# Designing a nanobody against a Spiroplasma DUF1904 family protein

The target, a DUF1904 family protein from Spiroplasma: MPIFSFRGVPEEKVREYYNKVDEIGKLINANVKKIVFWFEPYKLIGDSRQENAILVKVDWIGRPLKQELLAKHIQENFSNYSDNIYVQFNEVNNFLYLNGVCVG

The starting nanobody, numbered sequentially along its chain: QLQLVESGGGLVQAGGSMRLSCAASGSIIDYGMGWHRQAPGKQRELVAAIYKSISASDDSVKGRFTISRDNTKNTVYLQMNSLKVEDTAVYYCARSKGSYEDYDYWGQGTQVTVSS

Co-folded model of the target and the binder:
Amino acid sequence: MPIFSFRGVPEEKVREYYNKVDEIGKLINANVKKIVFWFEPYKLIGDSRQENAILVKVDWIGRPLKQELLAKHIQENFSNYSDNIYVQFNEVNNFLYLNGVCVG
Amino acid sequence: QLQLVESGGGLVQAGGSMRLSCAASGSIIDYGMGWHRQAPGKQRELVAAIYKSISASDDSVKGRFTISRDNTKNTVYLQMNSLKVEDTAVYYCARSKGSYEDYDYWGQGTQVTVSS
């Protein structure tokens, strides 16, 4: 189950990107009902080189080819909003539980 | 019912090039498409995928294999360069449906054999 966390971008832009969830599903061959977005209203603390940076973190089972596709898609979607778009993939195991049941 | 037909496989010497084609019986314009391969005794693996203008290849073939598509011909291609003996496999074209975790249509496959 891919879990997306968005920092450095307005909530409205995250909602607009979620409207493309079917497109993301086709891109990475994933069940769209398993795609989760979290908006994280964090402020960047750093020097001017990272000002306006966007960080998208994706927690999922590692799929290197699919990760490259997704990183390119995220870059394309936010390129007119920021010049500094970081996409970090965090490989997780499949022990995700929903209401006490392993759902993978 | 969508049909996918692969062609262009055969015997090639190591270091050579080959281009595979996957003809679809219907439109693929709004679908993710992938090339998979299965070597003898191995699991089937995704080697390249494309959705619209966004594409990628697996690290094992990066820089050697390029996926492309021609939407007017409903055809997906796999250009394979600098072929190695380890690239010997049956190559399958497949379509992603997006709302599902896997591909919903598969071709019958085309054999690629790379000789040293």
């Amino acid at each position: 189950m891919p879990i997306f966390s968005f920092r450095g971008v307005p909530e409205e832009k995250v909602r607009e990107y979620y409207n493309k969830v079917d497109e993301i599903g086709k891109l990475i061959n994933a069940n769209v009902k398993k795609i989760v977005f979290w908006f994280e209203p964090y402020k960047l603390i750093g020097d001017s080189r990272q000002e306006n940076a966007i960080l998208v973190k994706v927690d999922w089972i590692g799929r290197p080819l699919k990760q490259e596709l997704l990183a390119k898609h995220i870059q394309e979607n936010f390129s007119n909003y920021s010049d500094n778009i970081y996409v970090q993939f965090n490989e997780v195991n499949n022990f995700l539980y929903l209401n006490g049941v392993c759902v993978g | 019912q969508l049909q996918l037909v692969e062609s262009g496989g055969g015997l090639v010497q190591a270091g050579g090039s080959m281009r595979l084609s996957c003809a679809a019986s219907g439109s693929i314009i709004d679908y993710g498409m992938g090339w998979h391969r299965q070597a003898p005794g191995k699991q089937r693996e995704l080697v390249a995928a494309i959705y619209k203008s966004i594409s990628a290849s697996d690290d094992s073939v990066k820089g050697r294999f390029t996926i492309s598509r021609d939407n007017t011909k409903n055809t997906v291609y796999l250009q394979m360069n600098s072929l190695k003996v380890e690239d010997t496999a049956v190559y399958y074209c497949a379509r992603s449906k997006g709302s599902y975790e896997d591909y919903d249509y598969w071709g019958q496959g085309t054999q690629v054999t790379v000789s040293s």

All structures and binding changes here are computational predictions rather than measurements.

## CDR3 and the edge of CDR2

A variant with phenylalanine in place of the binder's Ala49, glutamine in place of Lys97, asparagine in place of Ser99 and histidine in place of Glu101 binds about as well as the starting design: true or false? False; it is predicted to bind far worse. The original residues only graze the target, Ala49 at target Leu65 and Leu69, the others around target Asn29. The variant cannot be placed reliably, so no contact reveals the cause. The starting design remains the reference, the best so far.

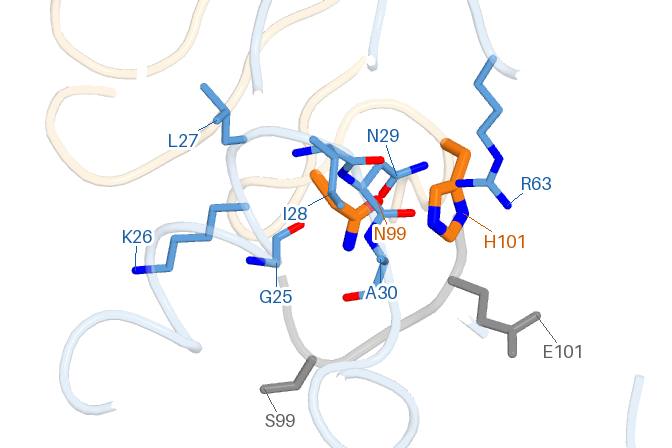
Ser99 to asparagine and Glu101 to histidine, laid onto the earlier pose near target Asn29 and Arg63, with old side chains gray, new ones orange and target residues blue. Only one of the repeated predictions is pictured each time, with dashes for its possible hydrogen bonds; the text goes by what most predictions agree on, which may be fewer bonds.

How does histidine in place of Glu101 alone change affinity? It probably leaves predicted affinity unchanged. Either side chain merely brushes target Asn29, suggesting that the negative charge contributes little here. The reference stands.

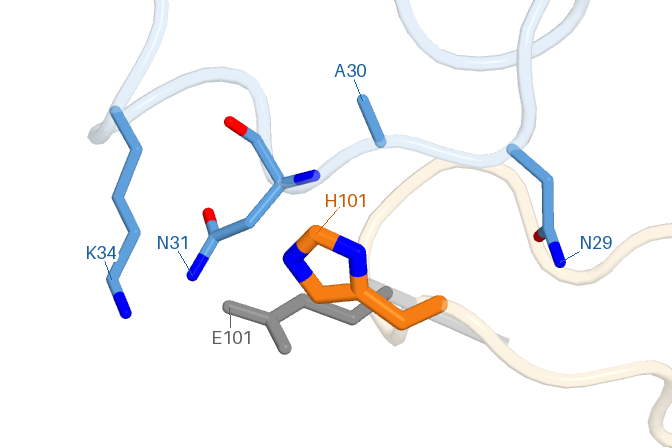
Glu101 to histidine, near target Asn29 and Lys34.

What does asparagine in place of Ser55 do to binding? Nothing notable; modelled binding holds steady, and serine stays. This CDR2 position hydrogen-bonds to target Lys72 through its backbone, which asparagine supplies equally well.

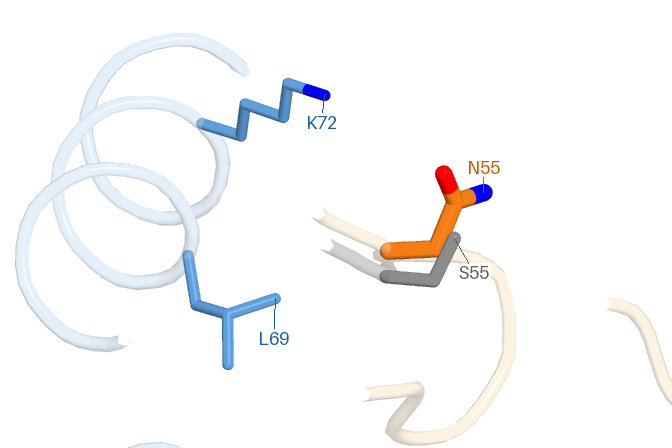
Ser55 to asparagine, near target Leu69 and Lys72.

If you tried aspartate in place of Gly98, histidine in place of Glu101 and threonine in place of Tyr103, what would you anticipate? The prediction is a steep decline, and the variant is dropped. Light contacts around the target's Asn29 loop give way to no dependable pose. Since histidine alone is tolerated, suspicion falls on replacing a flexible glycine with a charged residue, losing the aromatic ring, or the combination.

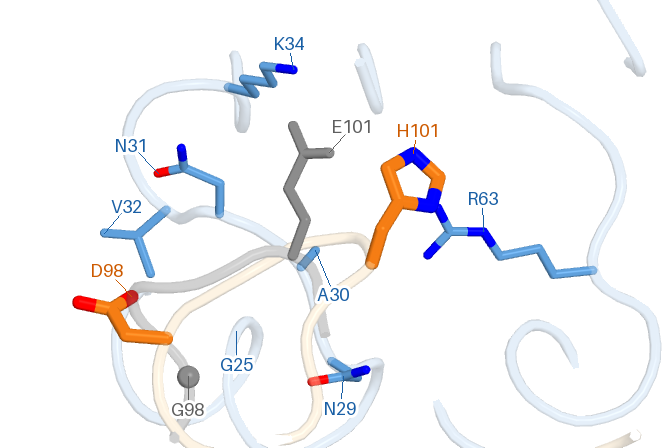
Gly98 to aspartate and Glu101 to histidine, laid onto the earlier pose near target Gly25, Asn29 and Asn31.

## CDR1 and CDR2 against the helices

Would leucine in place of Gly32 tighten or loosen the grip on the target? Tighten it, by prediction. Glycine in CDR1 grazes only target Lys26, whereas leucine also reaches Leu27, Asn29, Lys66 and Leu69. These contacts are light, and binder Ile54 stops packing against target Leu27, but the hydrophobic side chain plausibly fills space beside the target's leucines. This variant becomes the reference.

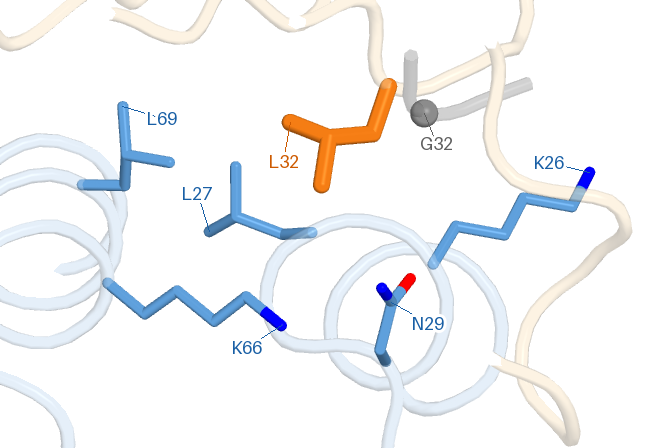
Gly32 to leucine, near target Lys26, Leu27 and Leu69.

How is the thermodynamic favourability of binding affected by phenylalanine in place of both Ala49 and Ala56, with arginine in place of Lys52? It is computed to fall sharply, so none is kept. In the reference, Lys52 forms a salt bridge with target Glu23, and Ala56 nestles against target Leu65, Glu68 and Leu69. The variant has no trustworthy pose. The rings may not fit, and both variants with Phe49 fare badly, though neither isolates it.

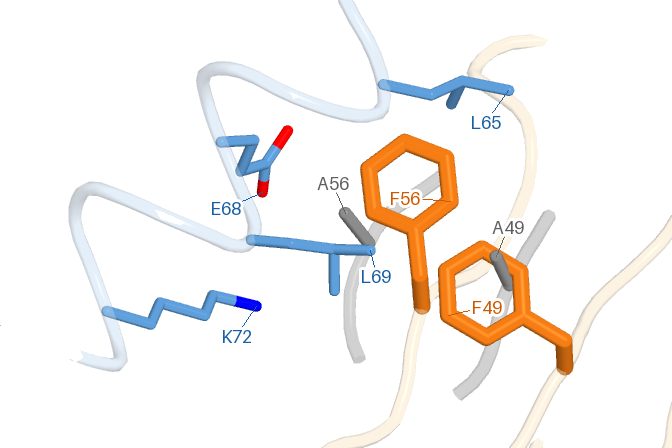
Ala56 and Ala49 to phenylalanine, near target Leu65, Glu68 and Leu69.

## The target's Asn29 loop and the flanks of CDR2

With aspartate in place of Glu101, the variant and the reference bind about equally: true or false? True, as modelled. The shorter acid trades a glancing contact with target Asn29 for a salt bridge to Arg63, and binder Ile54 regains target Leu27. The cost of stripping water from the charges may cancel the benefit of pairing them. Glutamate stays.

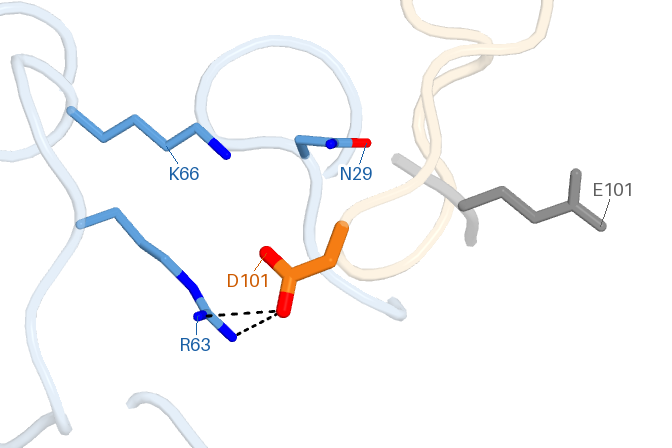
Glu101 to aspartate, near target Arg63 and Lys66, with the old binder laid onto the new pose.

How do glutamate in place of Ser53, alanine in place of Gly98 and lysine in place of Ser99 change affinity? They probably leave computed affinity unchanged, and the reference holds. Ala98 settles against target Lys26 and binder Ile54 against target Leu27. However, position 53 loses its faint contact with target Glu76, and Lys99, like the serine, only skims the loop.

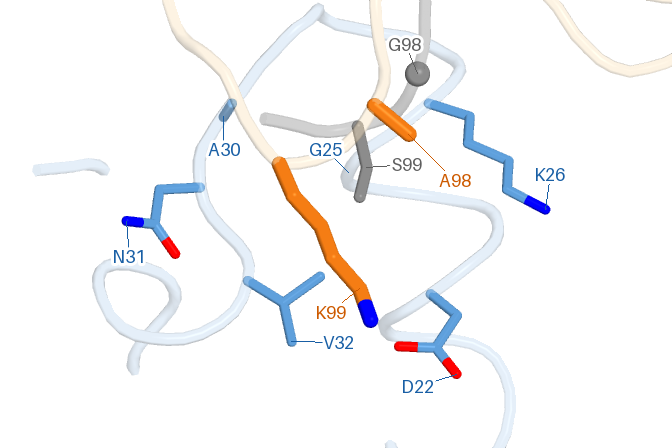
Ser99 to lysine and Gly98 to alanine, near target Lys26, Ala30 and Asn31.

What do isoleucine in place of Ser57, methionine in place of Asp58 and phenylalanine in place of Ser99 do to binding? Predicted binding holds steady, so none carries forward. Positions 57 and 58 still just graze target Leu65. Phe99 goes beyond serine's light touch to lie against target Asp22, Gly25, Lys26 and Val32; the contacts do not explain why this brings no gain.

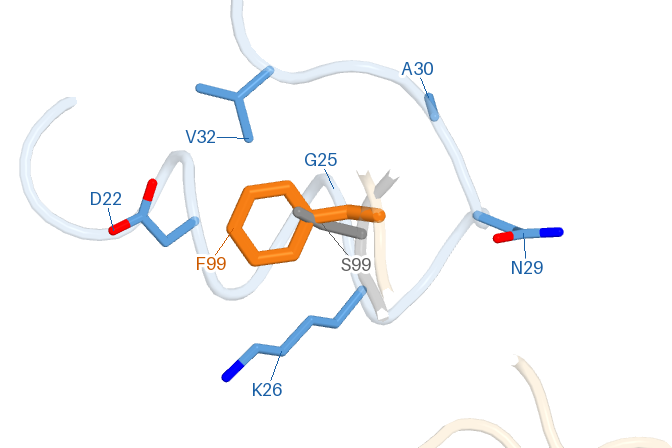
Ser99 to phenylalanine, near target Asp22, Gly25, Lys26 and Val32.

If you tried only isoleucine in place of Ser57, what would you anticipate? Essentially no change is predicted. Both residues sit at the fringe of target Leu65 and Glu68, so the added hydrophobic surface probably stays mostly unburied. The reference keeps serine.

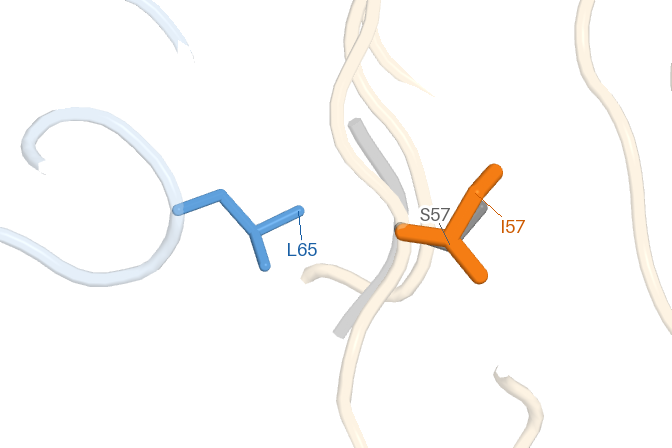
Ser57 to isoleucine, near target Leu65.

Would glycine in place of Tyr100 tighten or loosen the grip? Likely neither, according to the model. The ring's packing against target Asn31 disappears, but glycine makes a main-chain hydrogen bond with target Ala30, and binder Ser96 packs against target Asn29. These effects may balance, and tyrosine stays.

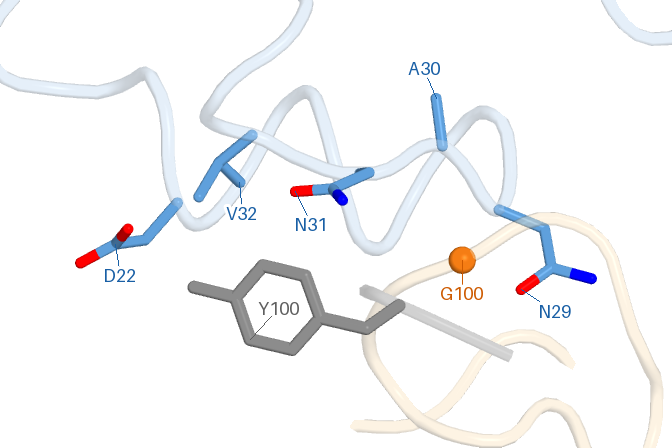
Tyr100 to glycine, near target Asn29, Ala30 and Asn31.

How is the favourability of binding affected by threonine in place of Ser55, alanine in place of Ser57, glycine in place of Ser99 and aspartate in place of Tyr100? It is computed to be essentially unaffected. Both CDR2 positions keep their contacts. Gly99 gains a main-chain hydrogen bond with target Ala30, while position 100 exchanges packing against target Asn31 for a salt bridge to Lys34, apparently an even trade. The reference is unchanged.

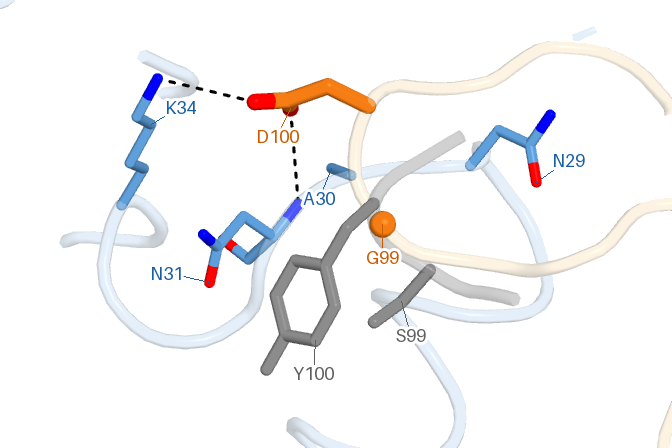
Ser99 to glycine and Tyr100 to aspartate, near target Ala30 and Lys34, with the old binder laid onto the new pose.

## Across the helices and the adjoining loop

A variant with serine in place of the binder's Ile29, tryptophan in place of Ser55 and phenylalanine in place of Tyr103 binds about as well as the reference: true or false? False; it is predicted to bind better and becomes the reference. Binder position 29 still makes no lasting contact, Trp55 keeps the backbone bond to target Lys72, and Phe103 still brushes target Asn29. Binder Ile54 regains target Leu27, but that also happens in neutral variants. The contacts leave the gain unexplained, and no single mutation can claim it.

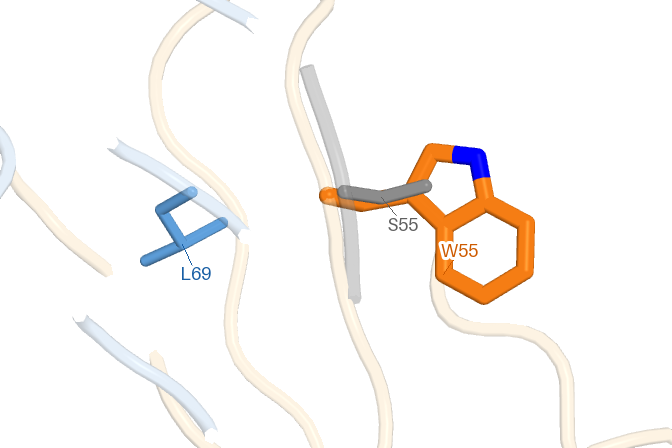
Ser55 to tryptophan, near target Leu69.

How do phenylalanine in place of Tyr51, leucine in place of Ile54 and aspartate in place of both Tyr100 and Glu101 change affinity? Expected affinity stays about level, so none is retained. Phe51 preserves the packing against target Glu23, Lys26 and Leu27, suggesting that the hydroxyl is dispensable, and position 100 stays peripheral. Asp101 gains salt bridges to target Arg63 and Lys66 and a main-chain bond with Asn29. Perhaps offsetting this, Leu54 packs only against target Lys72 and His73, and binder Asp30 loses its salt bridge to target Lys26.

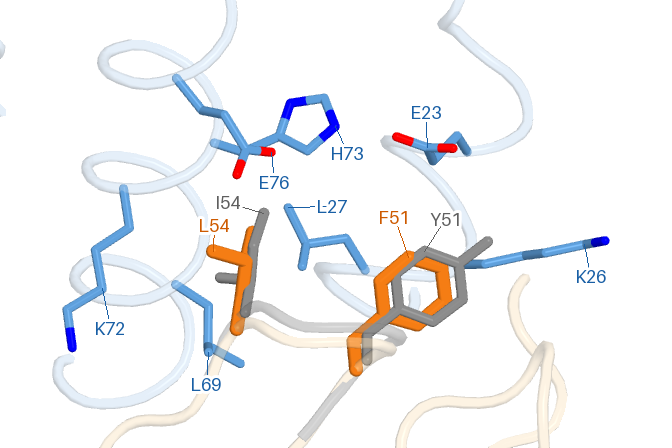
Ile54 to leucine and Tyr51 to phenylalanine, near target Glu23, Leu27, Lys72 and His73.

What does glycine in place of Ser96 do to binding? Nothing notable is predicted. Serine's hydrogen bond to target Asn29 is lost, but the backbone of binder Lys97 picks up the same partner, which may compensate. The reference stands.

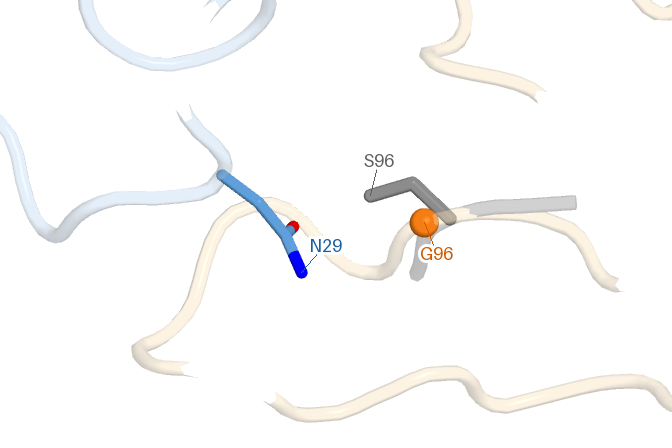
Ser96 to glycine, near target Asn29.

If you tried leucine in place of Ile54, tyrosine in place of Ser57, glycine in place of Ser96 and serine in place of Gly98, what would you anticipate? The prediction is an improvement, and all are kept. Where Gly98 touches lightly, Ser98 rests against target Gly25 and forms a main-chain hydrogen bond with Asn31. Binder Lys97 again takes over the bond to target Asn29, and Glu101 packs against target Ala30 and Asn31. Position 54 narrows its packing to target Leu27 and His73, while position 57 stays marginal. A closer CDR3 fit is a plausible cause, though no variant isolates Ser98.

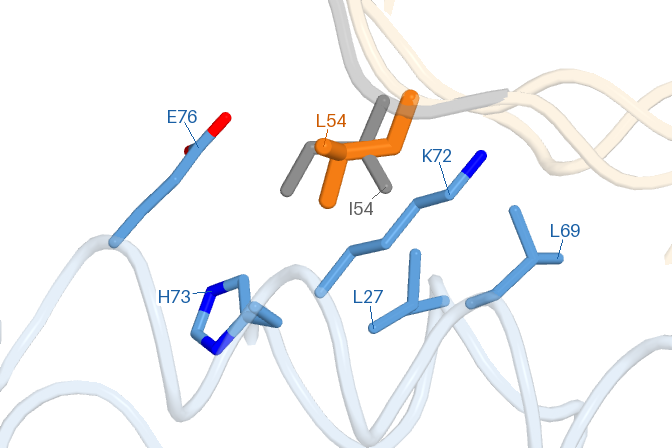
Ile54 to leucine, near target Leu27, Leu69 and His73.

## The whole interface

This last variant is the best overall, predicted to bind far better than the start, with a confidently modelled interface. It carries Ser29, Leu32, Leu54, Trp55, Tyr57, Gly96, Ser98 and Phe103.

Its sequence: QLQLVESGGGLVQAGGSMRLSCAASGSISDYLMGWHRQAPGKQRELVAAIYKSLWAYDDSVKGRFTISRDNTKNTVYLQMNSLKVEDTAVYYCARGKSSYEDFDYWGQGTQVTVSS

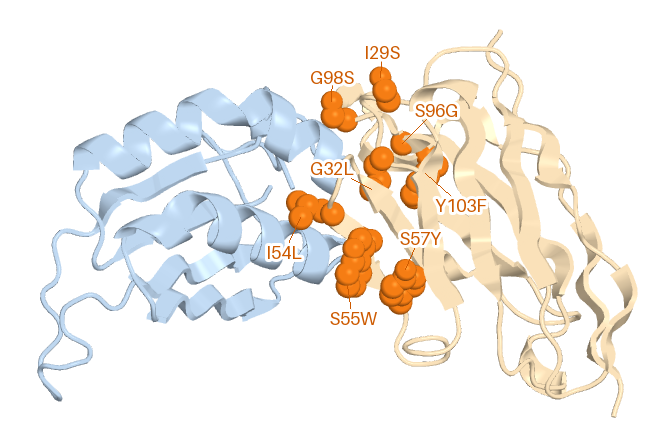
The final complex, with the target pale blue, the binder pale orange and side chains that differ from the start as orange spheres.

Against the target's helices, the predictions favor a hydrophobic patch on the binder: an aromatic ring at 51, a branched aliphatic residue at 54, a small alanine at 56 and framework Leu46. Together these cover target Leu27, Leu65, Leu69 and His73. Leucine at binder position 32 is the only mutation that improves predicted binding when tried alone. Complementary charges surround this patch, with binder Asp30, Lys52 and Lys62 pairing with target Lys26, Glu23 and Glu68 respectively.

Elsewhere, they favor backbone hydrogen bonds, from binder position 55 to target Lys72 and from binder Lys97, Ser98 and Asp102 to the loop bearing target Asn29 and Asn31. A small, uncharged residue appears to suit position 98, and Glu101 ends up paired with target Lys34, although variants that add salt bridges from 100 or 101 show no net gain. The predictions argue against bulky rings at 49 and 56, and against aspartate at 98 with threonine at 103, though these warnings come only from combined mutations.